# A nanobody against a bacterial toxin, position by position

The starting design was a nanobody that sat against a bacterial toxin, or possibly one domain of it, using its CDR2 and CDR3 loops.

Target sequence: MFEWNEEKNKLLKKERGIGFEDIVMAIDDGGILDVLDHPDQSRYPGQKIYVVSALGYVYMVPYVRSEQAIFLKTIIPSRKAKKQYLGDSNV

Starting nanobody: EVQLVESGGGLVQPGGSLRLSCAASGRTLSTNINAWYRQAPGKGRELVAGIFPSGETVYADSVKGRFTISRDNAKNTLYLQMNSLRPEDTAVYYCAAGVKYSADYGTFNPDGADYWGQGTLVTVSS

Structure prediction before any mutation:
């Protein structure tokens, strides 16, 4: 089960045109390309990042997992991840 | 063209070990999700183990603690170390690349893989 902060979701939709609902739909369609540890484990121990293909692009989605839910923190578009995971777009 | 070639299968006694290899050509394994699946006679294909580009791994409950998936990026080769083998591990084992993963279901979707190997038979019998 996925959860998130709804005020953050509203800001993401307004500023970036994508919300957590879009991410969940992409995940259900098998859009997870990778799972990474958060690069700062000292500040964010146990936090991981989904690399998600959604809406023709690639997003980094930090999350934390509990017994009850996966809590999505934010949605970060990544040109570097798009290039790395989907190649130079023409294949 | 992309090819996945499995090797290392064979006949082994219960409690024995085998190491499967999957050599890939035409595409780099570390850029996508790779997995081992298996199919026993009369049964559907099931996930055994998966590995993400990052090196994160997932295992079927039935093999946790006994099997280890790994990838040698320099050799572009996927491995499955199988220890403490049981008769119920008897199956054709398949290497797959370009695998789809869904966190909501906790499984890899076998119909979502872009490339499959030919399979290698593992028989665990006295």
């Amino acid at each position: 089960m996925f959860e998130w902060n709804e005020e953050k979701n509203k800001l993401l939709k307004k500023e970036r045109g994508i919300g957590f609902e879009d991410i969940v739909m992409a995940i259900d369609d098998g859009g997870i390309l990778d799972v990474l540890d958060h690069p700062d484990q000292s500040r964010y121990p146990g936090q991981k990042i989904y690399v998600v293909s959604a809406l023709g692009y690639v997003y980094m989605v930090p999350y934390v997992r509990s017994e009850q839910a996966i809590f999505l923190k934010t949605i970060i578009p990544s040109r570097k991840a798009k290039k790395q995971y989907l190649g130079d777009s023409n294949v | 063209e992309v090819q996945l070639v499995e090797s290392g299968g064979g006949l082994v006694q219960p409690g024995g070990s085998l190491r499967l290899s999957c050599a890939a050509s035409g595409r780099t394994l570390s850029t996508n999700i790779n997995a081992w699946y298996r199919q026993a006679p009369g049964k559907g294909r099931e996930l055994v183990a998966g590995i993400f580009p990052s090196g994160e791994t997932v295992y079927a409950d039935s093999v946790k603690g006994r099997f280890t998936i790994s990838r040698d990026n320099a050799k572009n080769t996927l491995y499955l170390q199988m220890n403490s083998l049981r008769p119920e591990d008897t199956a054709v084992y398949y290497c797959a690349a370009g695998v789809k993963y869904s966190a909501d279901y906790g499984t890899f979707n076998p119909d979502g893989a872009d490339y499959w190997g030919q399979g290698t038979l593992v028989t665990v019998s006295s």

Residues are numbered sequentially along each chain, with no antibody scheme. All structures here were computed, not measured, so every effect on binding should be read as a prediction.

CDR2 lay along a strand of the toxin. Binder F52 rested on target D34 and V35, P53 touched target D34 and Y85, and S54 hydrogen-bonded to the strand. Binder E56 lay against target V35 and formed a salt bridge with K48, close to the acidic D37. In CDR3, Y101 covered target I32, A103 met target F2 and Y50, and D104 sat near target D28.

## CDR3 beside target I32

The first mutant, Y101->H, ranked far lower than the start. Tyrosine had packed against target I32, whereas the histidine mutant could not be placed reliably. A smaller, more polar ring was probably a poor partner for that hydrophobic loop residue.

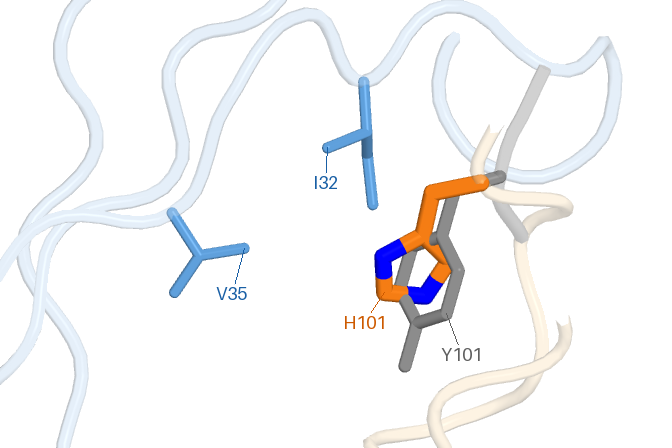
Y101->H beside target I32 and V35, with the old side chain gray, the new one orange and target residues blue. Throughout, dashed lines are the polar contacts of just the one model drawn; the discussion ignores those that don't recur across predictions.

Next door, S102->Y was predicted to bind worse, leaving the start as the incumbent, the best design so far. Serine had only grazed target I27, and tyrosine gave no dependable pose. There may have been too little room for a ring.

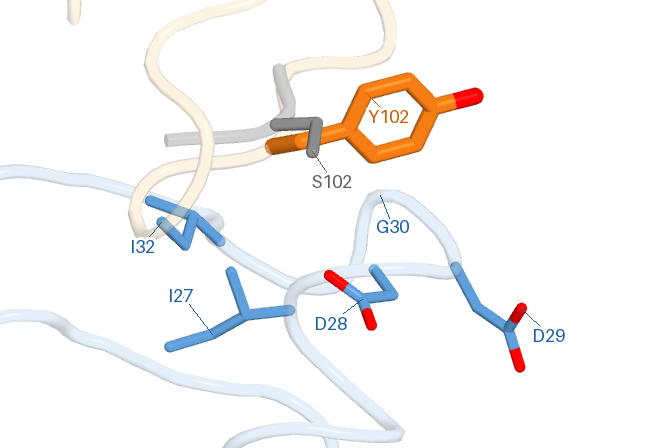
S102->Y laid onto the earlier pose, with target I27, D28 and I32.

## The target's strands and helix

The pair E56->W and G106->N ranked far higher and became the incumbent. Tryptophan gave up the salt bridge but packed against target V35 and K48, and it removed a negative charge from beside D37. Asparagine brushed target R65, where glycine had made no steady contact, while binder A103 lost its contact with target Y50. Better packing and less repulsion were plausible reasons, though this mutant could not divide the credit.

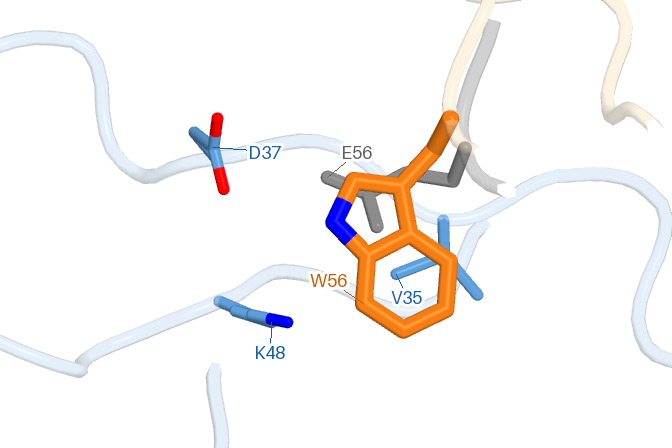
E56->W among target V35, D37 and K48.

On that background, S54->N was predicted to bind far worse. Asparagine kept the backbone hydrogen bond to target D34 and the bond to the V35 backbone, but serine's additional bond to D34 gave way to packing on D34 and L36. New contacts at binder W56, A103 and N106 did not compensate, suggesting that the small hydroxyl's geometry mattered more.

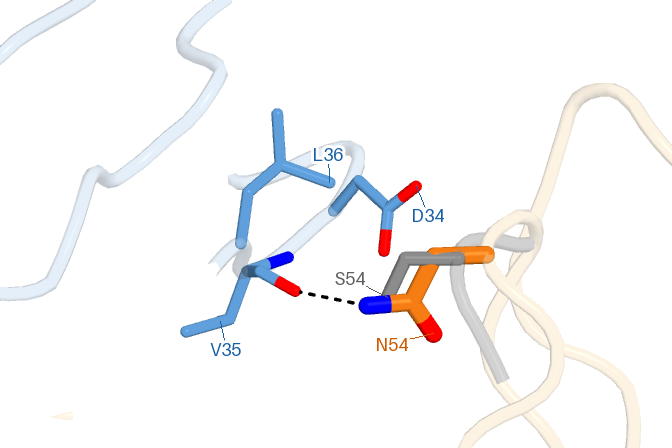
S54->N alongside target D34, V35 and L36.

Reversing a charge with D104->R gave a mutant that ranked higher, and it was carried forward. Aspartate had made a backbone hydrogen bond to target R65 but sat near the like charge of D28, on a helix. Arginine formed a salt bridge with D28 and packed against both it and F2, and binder A103 regained target Y50. Turning repulsion into attraction likely helped.

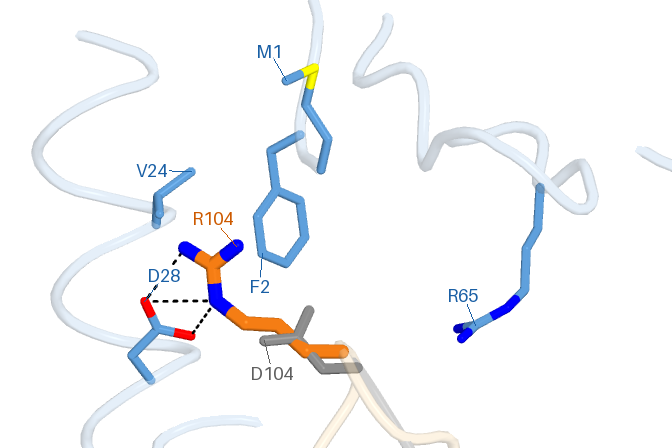
D104->R with target F2, D28 and R65.

## Target I32 and the adjoining strand

Y101->R ranked far lower than the incumbent. In place of the ring's contact with target I32, there was no trustworthy pose. Like histidine, arginine presumably lacked the broad hydrophobic face that suited isoleucine.

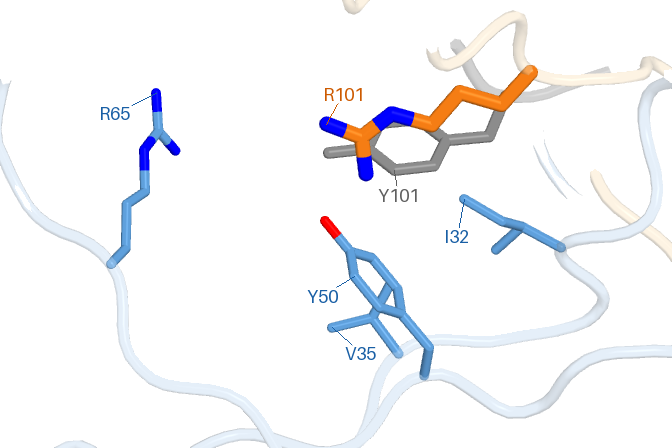
Y101->R near target I32, V35, Y50 and R65.

With S54->E, predicted binding was far worse. Serine had hydrogen-bonded to target D34 and V35, but the glutamate mutant found no convincing placement. Glutamate, like asparagine, may have been too large, and it would also bring a negative charge toward D34.

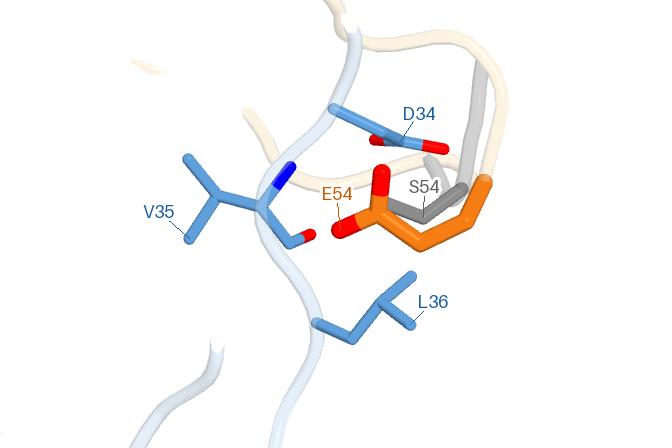
S54->E superimposed on the earlier pose, beside target D34, V35 and L36.

## Around target D28, K48 and R65

The mutant R104->S ranked lower. Serine only skimmed target F2, losing arginine's packing and its salt bridge to D28, and binder A103 came away from target Y50. A short neutral residue apparently could not replace arginine's reach and charge.

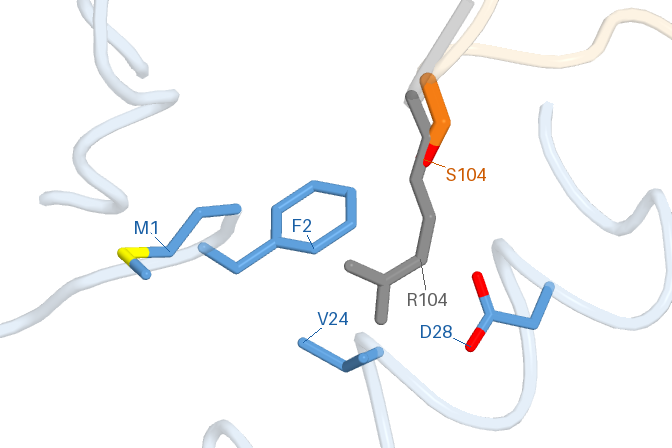
R104->S with target M1, F2, V24 and D28.

W56->Y was predicted to bind better, and tyrosine joined R104 and N106 in the incumbent. Both rings lay against target V35 and K48, so the contacts did not explain the gain. The smaller ring may simply have fitted more comfortably.

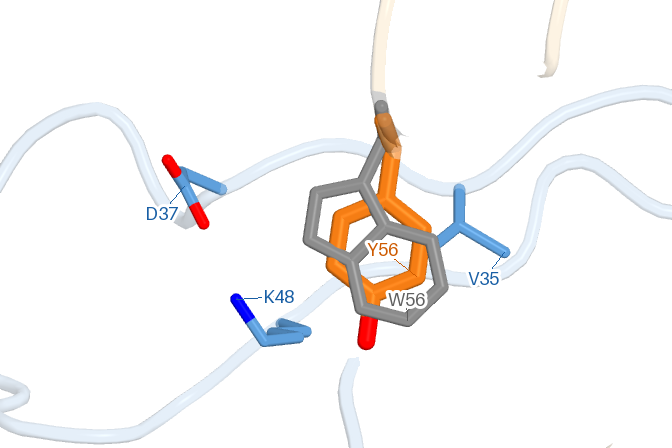
W56->Y beside target V35, D37 and K48.

The reversion N106->G ranked lower. Asparagine by now rested against target R65, which glycine scarcely reached, and a new contact between binder K100 and target G30 did not make up the difference. This isolated a contribution from N106, perhaps through packing or a less flexible loop.

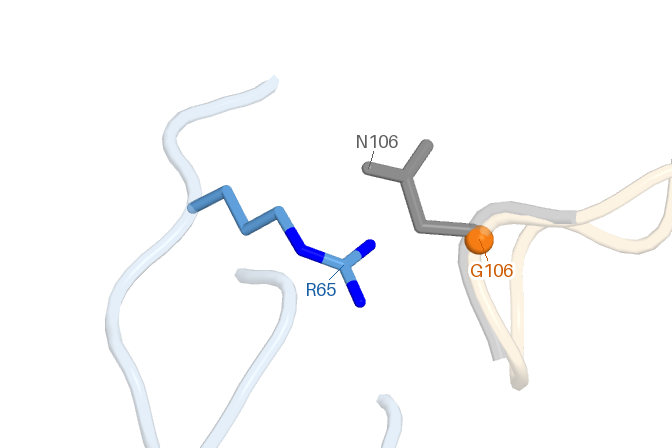
N106->G next to target R65.

## CDR2 around target D34

Together, F52->W and Y56->W were predicted to bind far worse. Binder W52 spread beyond target D34 and V35 onto I32 and L33, while W56 kept K48 but exchanged V35 for D37. Tryptophan had already ranked below tyrosine at 56, so the cost of W52 itself remained uncertain. Touching more residues did not guarantee a better fit.

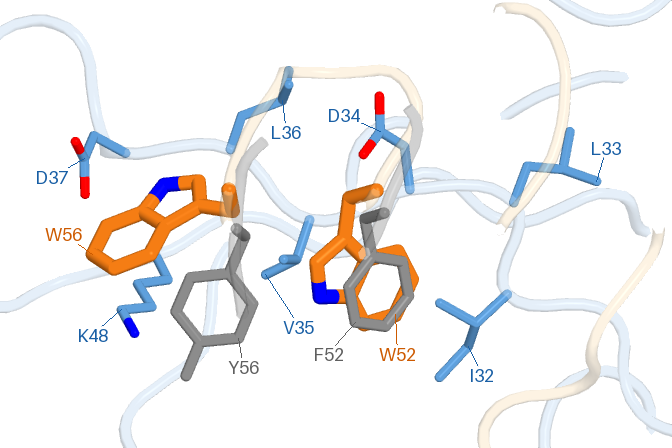
F52->W and Y56->W with target I32 through D37 and K48.

F52->Y, which added just a hydroxyl, ranked far lower. The ring still lay on target D34 and V35, but CDR3 changed. Binder R104 lost its F2 packing and D28 salt bridge, A103 lost a backbone hydrogen bond to target R65, and K100 gained contact with target G30. The hydroxyl may have shifted how the whole nanobody sat.

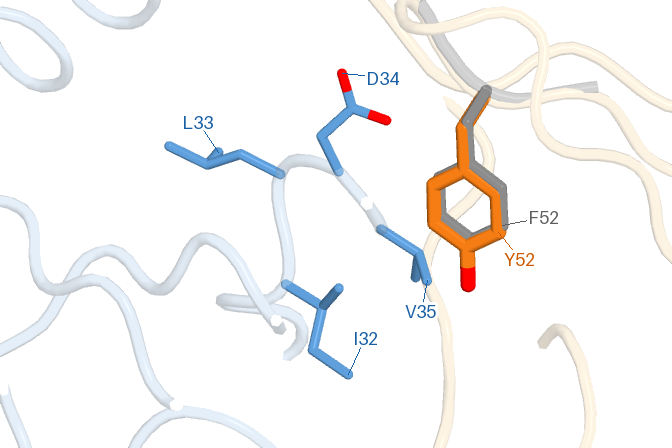
F52->Y against target I32, L33, D34 and V35.

## The edges of CDR2 and CDR3

Combining P53->K with R104->S gave worse predicted binding. Lysine traded proline's contact with target D34 for a hydrogen bond to the Q84 backbone and packing on Y85, and binder F52 picked up target L33. Serine lost the salt bridge and only brushed target M1, F2 and D28. Because R104->S had ranked lower alone, the effect of lysine was unresolved.

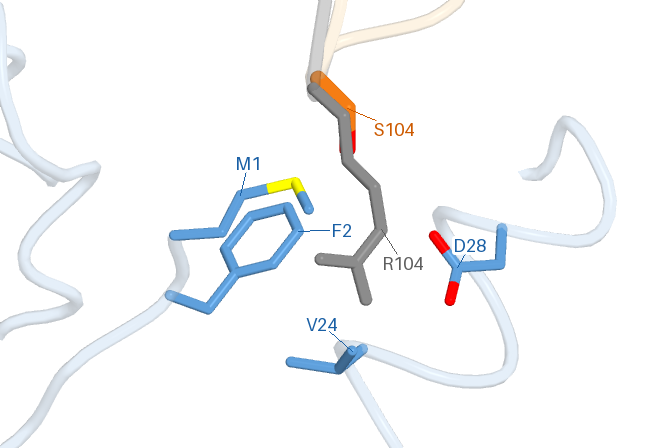
The R104->S mutation of this pair, with target M1, F2, V24 and D28.

Tried alone again, now with Y56 present, R104->S ranked lower. Faint contacts with target F2, R65 and I70 replaced arginine's hold on F2 and D28. The preference for arginine thus held in both backgrounds.

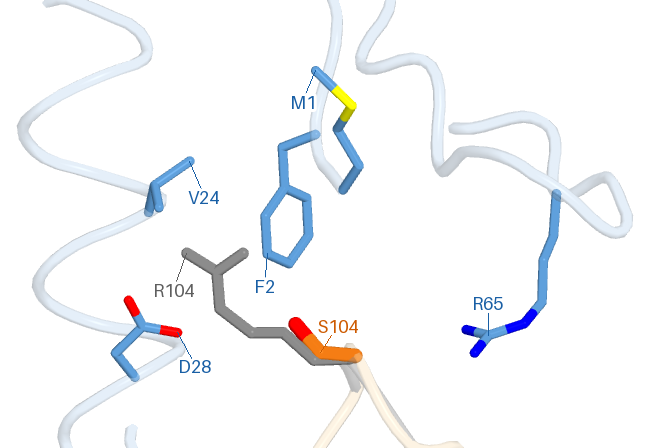
R104->S near target F2, D28 and R65.

## Aromatic positions in both loops

The double mutant Y101->G and A103->L was predicted to bind far worse. Glycine made only glancing contact with target I27, G30, G31 and I32. Leucine packed on target I32, as binder F52 now did, but alanine's backbone hydrogen bond to target R65 was gone. Losing the ring was a likely cause, given the other mutations at 101, although leucine's share was unknown.

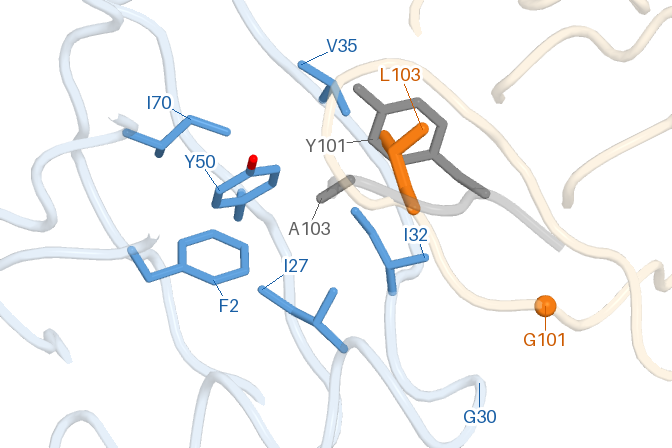
Y101->G and A103->L amid target F2, I27, I32 and Y50.

Y105->W ranked about level with the incumbent and was not kept. Either ring made only marginal contact with target R65, suggesting that this side chain did little at the interface.

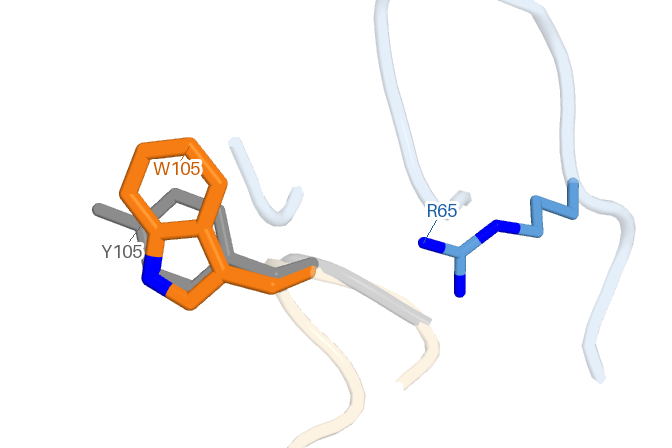
Y105->W beside target R65.

For F52->D, predicted binding was far worse. Phenylalanine had covered target D34 and V35, whereas aspartate yielded no reliable pose. The mutation removed a packing surface and probably set one carboxylate against another at D34.

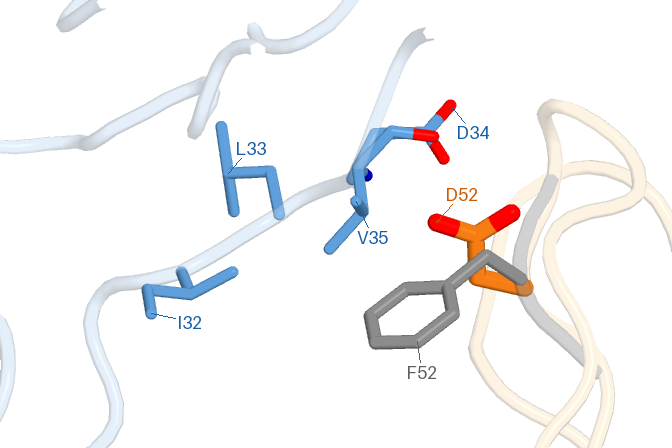
F52->D overlaid on the earlier pose, with target I32 through V35.

## The interface as a whole

The best design of the series carried E56->Y, D104->R and G106->N. It ranked far higher than the start, and its interface was modelled with confidence.

Final nanobody: EVQLVESGGGLVQPGGSLRLSCAASGRTLSTNINAWYRQAPGKGRELVAGIFPSGYTVYADSVKGRFTISRDNAKNTLYLQMNSLRPEDTAVYYCAAGVKYSARYNTFNPDGADYWGQGTLVTVSS

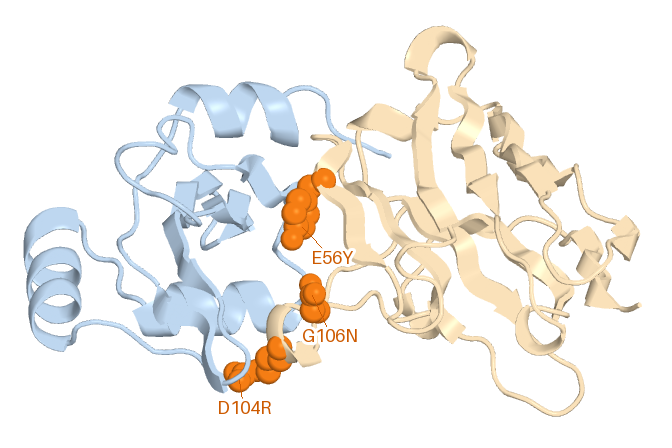
The final complex, with the target pale blue, the binder pale orange and side chains that differ from the start as orange spheres.

The predictions favored an interface carried by binder positions 52, 54 and 101: phenylalanine over target D34 and V35, a small serine hydrogen-bonding to the same strand, and tyrosine on target I32. Every mutant that altered one of these ranked far lower.

Around that core, they favored tyrosine at 56 against target V35 and K48, a long, positive arginine at 104 reaching target D28 and F2, and asparagine at 106 against target R65. Binder P53 and A103 stayed but were never varied alone, and position 105 tolerated another aromatic ring.

The predictions argued against acidic side chains facing target D28 or D34, larger residues at 54, a bulky ring at 102, and shorter residues at 104 or 106. They also discouraged even a close substitute for F52, where one added hydroxyl came with lost contacts in the other loop.